Design review of a nanobody against an Actinomycetes antibiotic biosynthesis monooxygenase

The target is an antibiotic biosynthesis monooxygenase from Actinomycetes, possibly a single domain of the full protein. Its sequence is: MKIEKLCAVEQAALTVRPGTQPDFEVAVEKGIDILARADGFRWAHLLHGHEAPDTYVLLVGWDSVEHHTVGFAGSELFVEWRAQIAPFLAGAPTVAHYTPT

The site combines a mostly helical stretch with a nearby strand. The binder is a 121-residue nanobody (VHH) that starts as: EVQLVESGGGVVQPGGSLRLSCAASGFTFDLLVMYWYRQAAGIERELIASIAGDGTARYVKSVKGRFTISRDNSENTMYLQMNSLRAEDTGLYYCATYLFDAERGRFVDHWGQGTLVTVSS

Predicted starting complex, target first:
Amino acid sequence: MKIEKLCAVEQAALTVRPGTQPDFEVAVEKGIDILARADGFRWAHLLHGHEAPDTYVLLVGWDSVEHHTVGFAGSELFVEWRAQIAPFLAGAPTVAHYTPT
Amino acid sequence: EVQLVESGGGVVQPGGSLRLSCAASGFTFDLLVMYWYRQAAGIERELIASIAGDGTARYVKSVKGRFTISRDNSENTMYLQMNSLRAEDTGLYYCATYLFDAERGRFVDHWGQGTLVTVSS
């Protein structure tokens, strides 16, 4: 994984319903294909939690925070993303954004 | 404060039509996807249509061809034109949107209070 200078890194912490991990991981592969069509998308990586096996972190590189929170969220791709991912989630994802130093 | 207010519900015969409105305030309406959901008694709310900021609309199969979602960004209002209504369309209709809330660190759903549509003979 590479951290690109002058970009925004979305960190989405996800908890899935127990027993759904393999299907969720397949769904995220499809979800990343949806993200890849979004303006300002750079890359995405899904990380599985070691300490809490029902947890994941999705890291997404964006050209800016607003490409995620406004551009993507205001597009039809957001509808597609939510339809693909939400059935597996135990609760709302926790989202933060970071800038590489 | 985000506010969504639905109106236009009522009682209608099968085959009839209704037009619902959703008046929105407290956010930048033209930048967000707006949604219509419905809830029949004893059932979870179901998404029935969405419209992106650019006007791109999507529908679930059960309403496609009968319902039309639209938006007027100058009036901060979304509409649902419902034609060829059926008994199974009876329910409480909600407009909704999702906004990123930086303090909570998540997208937060916002809902109106709902407007009731009853399709009965």

On the target, the helical stretch runs from H68 to R82 and the strand from T94 to H97. Numbering is sequential along each chain and follows no antibody scheme. All structures and changes in binding are computed predictions, unconfirmed by measurement. Each candidate makes replacements in the best binder so far, the incumbent, and is compared with it.

Candidate 1. V33K replaces a CDR1 valine that rests against target G74 and V79. Following V33K, the target is predicted to be bound far worse than by the incumbent, the starting design. No reliable pose emerges, but a long, charged side chain probably suits this close, nonpolar contact poorly.

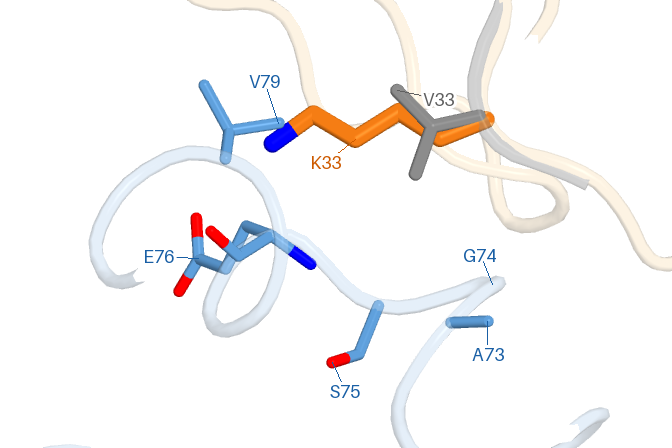
V33K is laid onto the earlier design's pose, with the old side chain gray, the new one orange and target residues, including G74 and V79, blue. Throughout, dashed lines are the polar contacts of just the one model drawn; the discussion ignores those that don't recur across predictions.

Candidate 2. Y35D/F107W changes a CDR1 tyrosine touching target V79 and a CDR3 phenylalanine touching target H68, A73 and F78. Once both replacements are made, the modelled interaction is severely undermined. The binder cannot be placed with confidence. Charge beside V79 or an oversized ring beside F78 could be responsible.

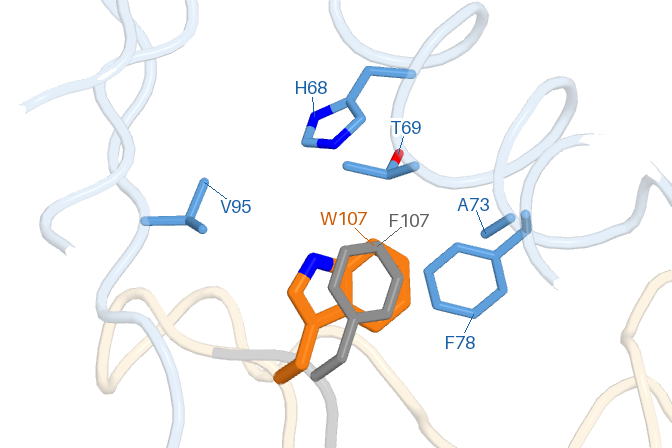
F107W is shown with target H68, A73 and F78.

Candidate 3. R58Y/G105A alters a CDR2 arginine that forms salt bridges with target E76 and E80, and a CDR3 glycine whose backbone hydrogen-bonds to that of target V95. The pair leaves the binder's predicted hold looser than the incumbent's. A105 keeps the backbone bond, while Y58 merely rests against E76, and binder V33 loses contact with target V79. Lost charge pairing is a plausible cause, though neither replacement is tested alone.

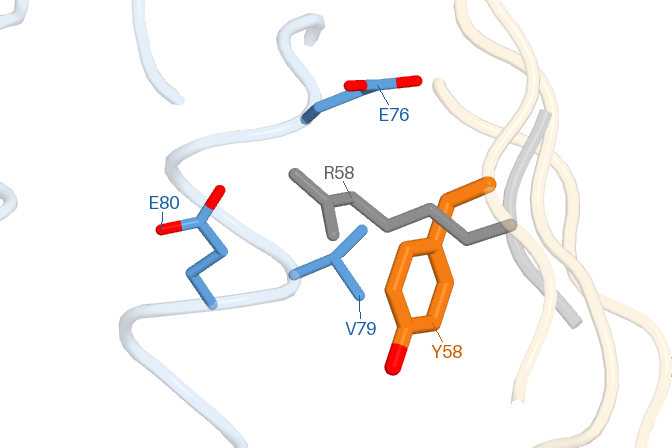
R58Y is shown with target E76, V79 and E80.

Candidate 4. F100G removes a CDR3 ring that lies against target T69, V95 and H97. This replacement greatly weakens predicted affinity. No dependable pose results. The ring spans the helical and strand parts of the site, and glycine presumably leaves that space empty while loosening the loop.

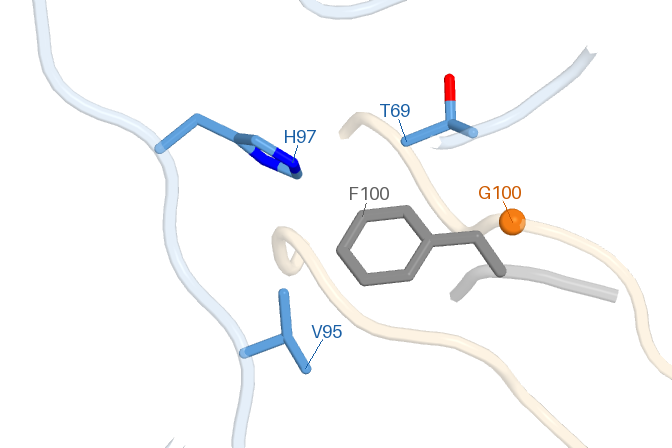
F100G is shown with target T69, V95 and H97.

Candidate 5. F100S puts a small polar residue in place of the same ring against target T69, V95 and H97. The resulting nanobody is expected to be a far looser binder than the incumbent. Its placement is uncertain. Serine is less flexible than glycine, so missing bulk looks like the shared problem.

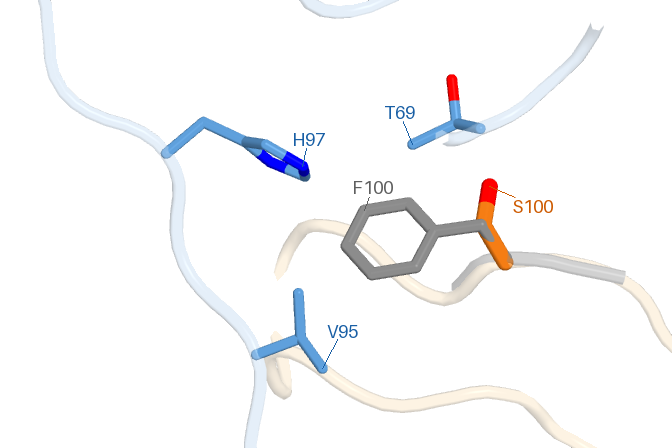
F100S is laid onto the earlier design's pose beside target T69, V95 and H97.

Candidate 6. F100R/R106E changes that ring again, along with a CDR3 arginine that only grazes target A92, P93 and V95. The likely effect is that binding gets much weaker. There is no trustworthy pose to inspect. Arginine offers length but probably cannot match aromatic packing, and the charge reversal at binder position 106 may also contribute.

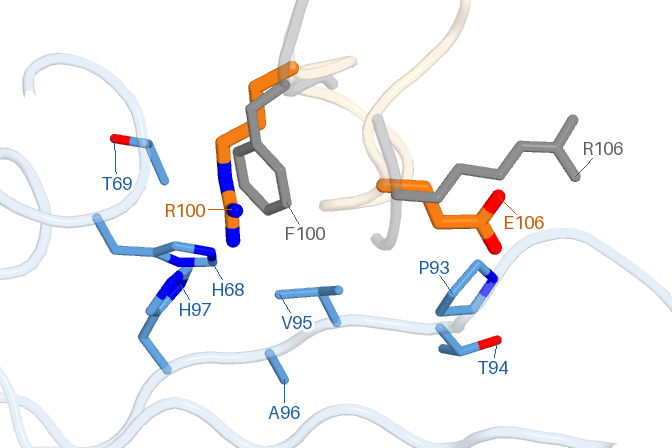
F100R/R106E is laid onto the earlier design's pose near target T69, P93, V95 and H97.

Candidate 7. Y35M/A52R replaces the tyrosine against target V79 and a CDR2 alanine against target S75. Following these replacements, the target is predicted to be bound far worse than by the incumbent. The new contacts are unresolved. Arginine may crowd a space that fits alanine, or methionine may cover V79 less well than a ring.

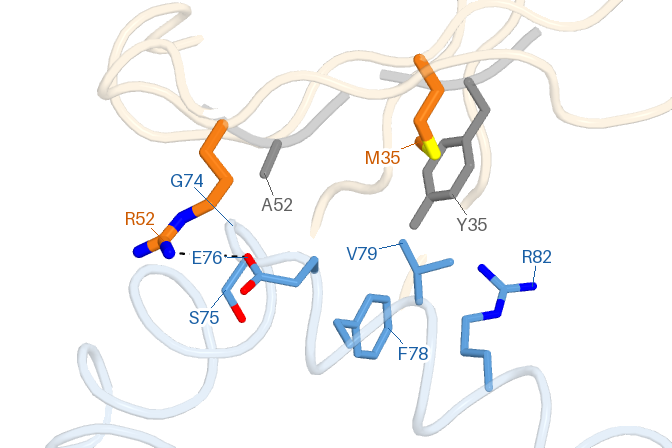
Y35M/A52R is shown with target S75, E76 and V79.

Candidate 8. L32F enlarges a CDR1 leucine that just brushes target G74. Once it is made, the modelled interaction is greatly strengthened, and this candidate becomes the incumbent. F32 settles against target V70 and A73. The flat ring appears to cover a nonpolar patch of helix that leucine leaves unused.

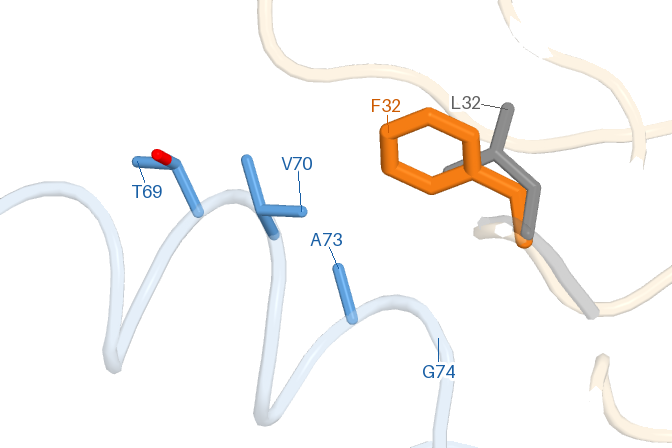
L32F is shown with target V70, A73 and G74.

Candidate 9. F100T exchanges the ring against target T69, V95 and H97 for a short, branched side chain. It leaves the predicted hold far looser than that of the new incumbent. No convincing pose is found. Like serine, threonine is probably too small and polar to bridge helix and strand.

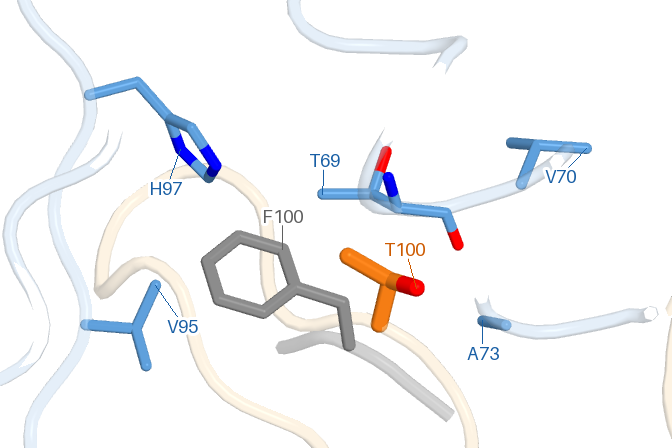
F100T is laid onto the earlier design's pose near target T69, V95 and H97.

Candidate 10. Y98D replaces a CDR3 tyrosine that contacts target F78 and R82 and hydrogen-bonds to the latter. The replacement weakens predicted affinity. D98 still touches both residues and forms a salt bridge with R82, as binder D109 now does too. The contacts alone do not explain the loss, but stripping water from a carboxylate beside F78 may cost more than the charge pairing returns.

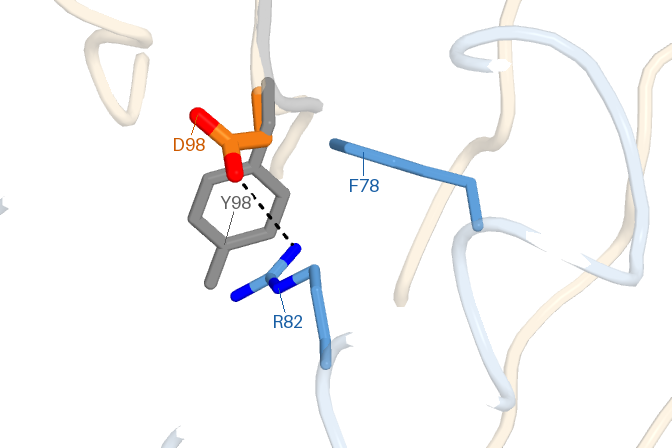
Y98D is shown with target F78 and R82.

Candidate 11. F100P/F107N removes the CDR3 ring on target T69, V95 and H97 and the one on target H68, A73 and F78. The result is expected to be a far looser binder than the incumbent. Its position on the target is unclear. Lost aromatic packing is a likely cause, and proline may also distort the loop.

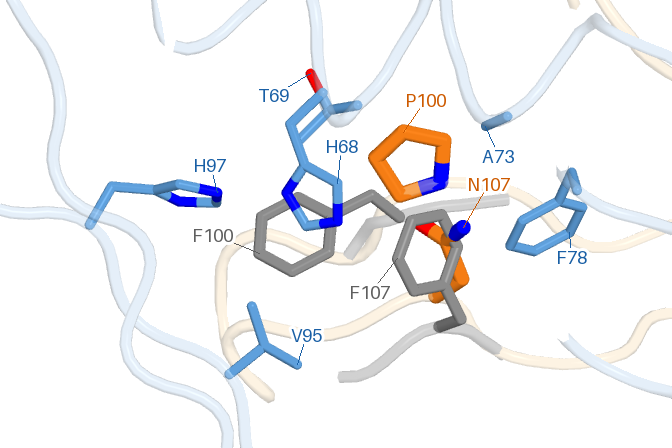
F100P/F107N is laid onto the earlier design's pose near target H68, F78, V95 and H97.

Candidate 12. Y98V puts a small hydrophobic residue where tyrosine meets target F78 and R82. The likely effect is that binding gets neither appreciably stronger nor weaker, so the incumbent stays. V98 touches both residues without the hydrogen bond. Binder D109 gains a salt bridge to R82, while binder G53 loses its backbone bond to target G74. Set beside aspartate, valine suggests that nonpolar contact matters more here than size.

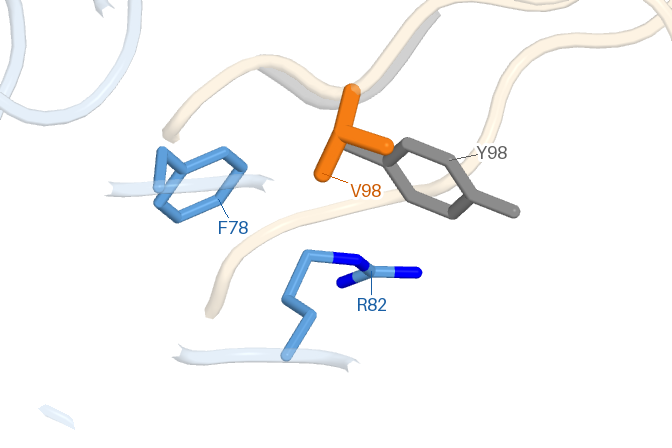
Y98V is shown with target F78 and R82.

Candidate 13. F32Y/G105P adds a hydroxyl to the ring on target V70 and A73 and replaces the glycine bonded to target V95. Following this pair, the target is predicted to be bound far worse than by the incumbent. P105 keeps the backbone bond, but Y32 retains only A73, and binder A52 loses target S75. The hydroxyl may push the ring off its nonpolar patch, although strain from proline cannot be excluded.

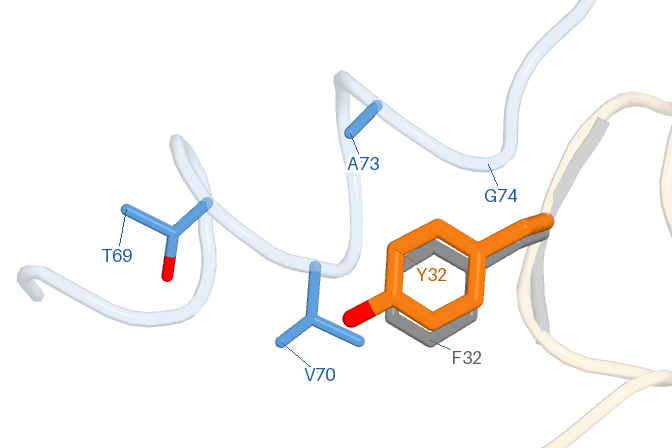
F32Y is shown with target V70 and A73.

Candidate 14. V33Y introduces a ring where valine meets target G74 and V79. Once it is made, the modelled interaction is severely undermined. No credible pose remains. Lysine and tyrosine differ in chemistry yet fare alike, which points to limited room at this position.

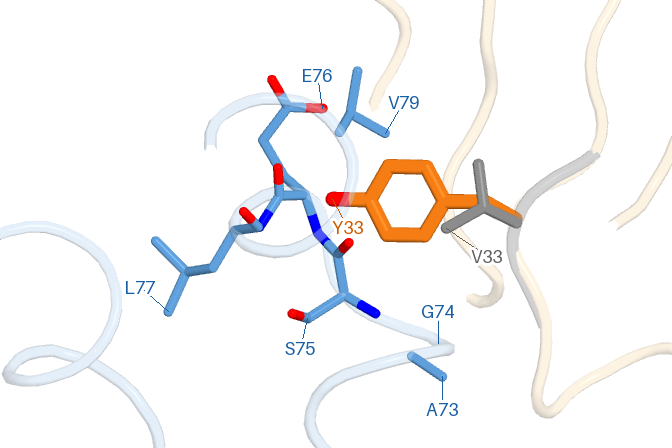
V33Y is laid onto the earlier design's pose near target G74, S75 and V79.

Candidate 15. F32W enlarges the ring lying on target V70 and A73. It leaves the predicted hold far looser than the incumbent's. W32 keeps A73 but loses V70, and the backbone bond between binder G53 and target G74 disappears. Tryptophan seems too bulky to sit as phenylalanine does, echoing the loss of V70 in the tyrosine candidate.

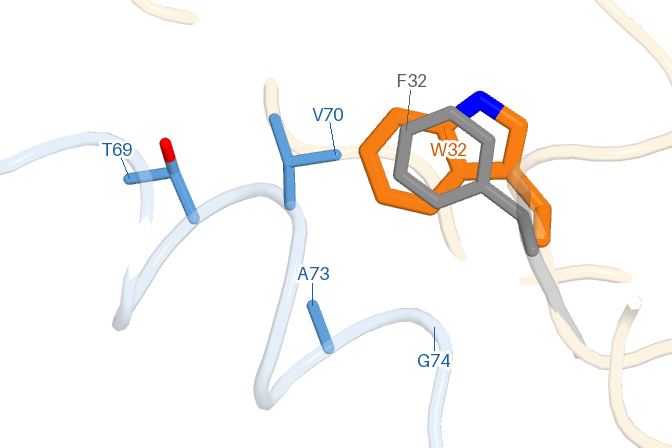
F32W is shown with target V70, A73 and G74.

Candidate 16. F100Y/G105R adds a hydroxyl to the ring on target T69, V95 and H97 and replaces the glycine bonded to V95 with arginine. The pair improves predicted affinity and joins L32F in the incumbent. Y100 preserves the ring contacts and adds a hydrogen bond to the backbone of V95, while R105 keeps the existing backbone bond. An extra anchor on the strand could explain the gain, but neither replacement is isolated.

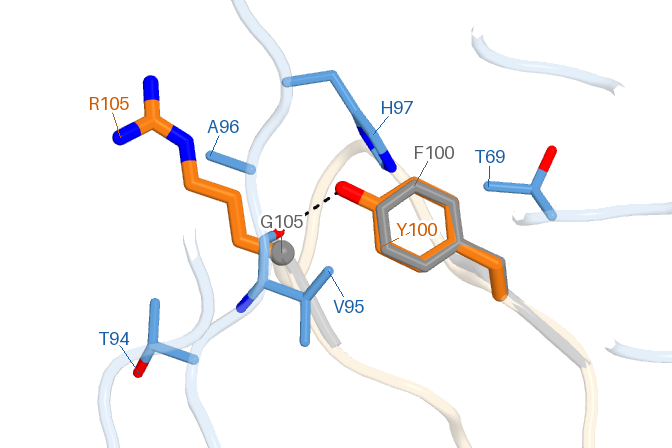
F100Y/G105R is shown with target T69, V95 and H97.

Candidate 17. G53A/Y98V changes the CDR2 glycine bonded to the backbone of target G74 and the tyrosine resting on target F78 and R82. The result is expected to be a tighter binder than the incumbent, and both replacements are kept. A53 retains the bond and adds packing against G74, and V98 keeps F78 and R82. Binder V33 loses a contact with target S75, and binder F107 one with target A73. The added methyl at position 53 may supply the gain, since Y98V alone is about neutral, but that comparison uses an earlier incumbent.

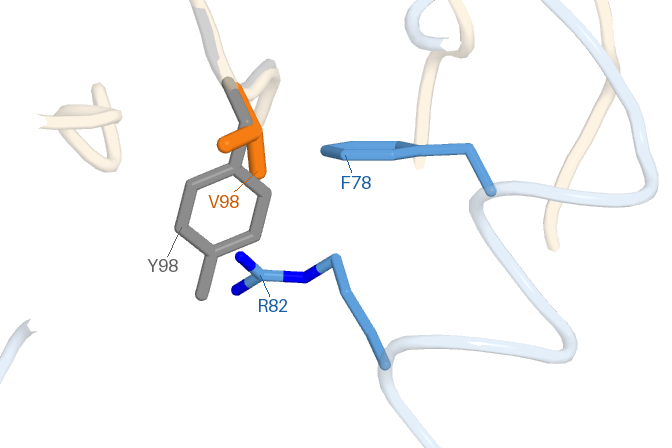
Y98V is shown beside target F78 and R82.

The best design is candidate 17, which carries L32F/G53A/Y98V/F100Y/G105R. Its interface is modelled with confidence, and it is predicted to bind far better than the start. Its sequence is: EVQLVESGGGVVQPGGSLRLSCAASGFTFDLFVMYWYRQAAGIERELIASIAADGTARYVKSVKGRFTISRDNSENTMYLQMNSLRAEDTGLYYCATVLYDAERRRFVDHWGQGTLVTVSS

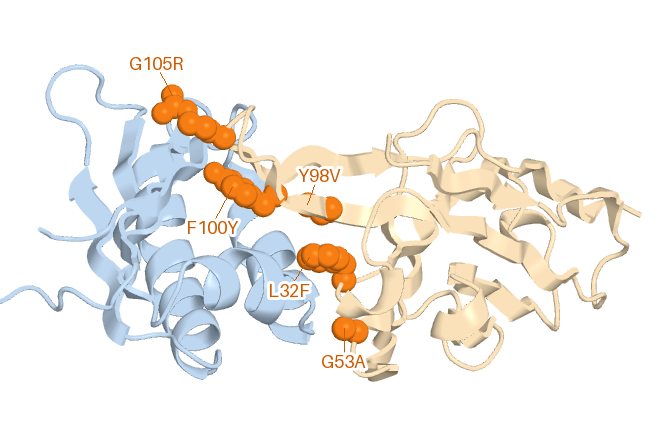
The whole final complex is shown with the target pale blue, the binder pale orange and side chains that differ from the start as orange spheres.

Against this target, the predictions favor closely fitted aromatic rings. Binder position 32 prefers phenylalanine over target V70 and A73. Position 100 calls for phenylalanine or tyrosine across target T69, V95 and H97. Binder F107, against target H68, F78 and V95, seems worth keeping, although it is only ever replaced alongside another residue.

Around the rings, the predictions favor compact nonpolar binder residues: V33 on target G74 and V79, A52 and A53 along target G74 to E76, and V98 on target F78 and R82, where tyrosine also serves. Binder Y35 helps cover V79, while R58 and D109 pair with target E76 and R82, respectively. Position 105 bonds to the target strand through its backbone, with no clear side-chain preference. The changes to avoid, as modelled, are long or bulky residues at 33, rings larger than phenylalanine at 32, loss of the ring at 100, and aspartate at 98, even though it adds a salt bridge.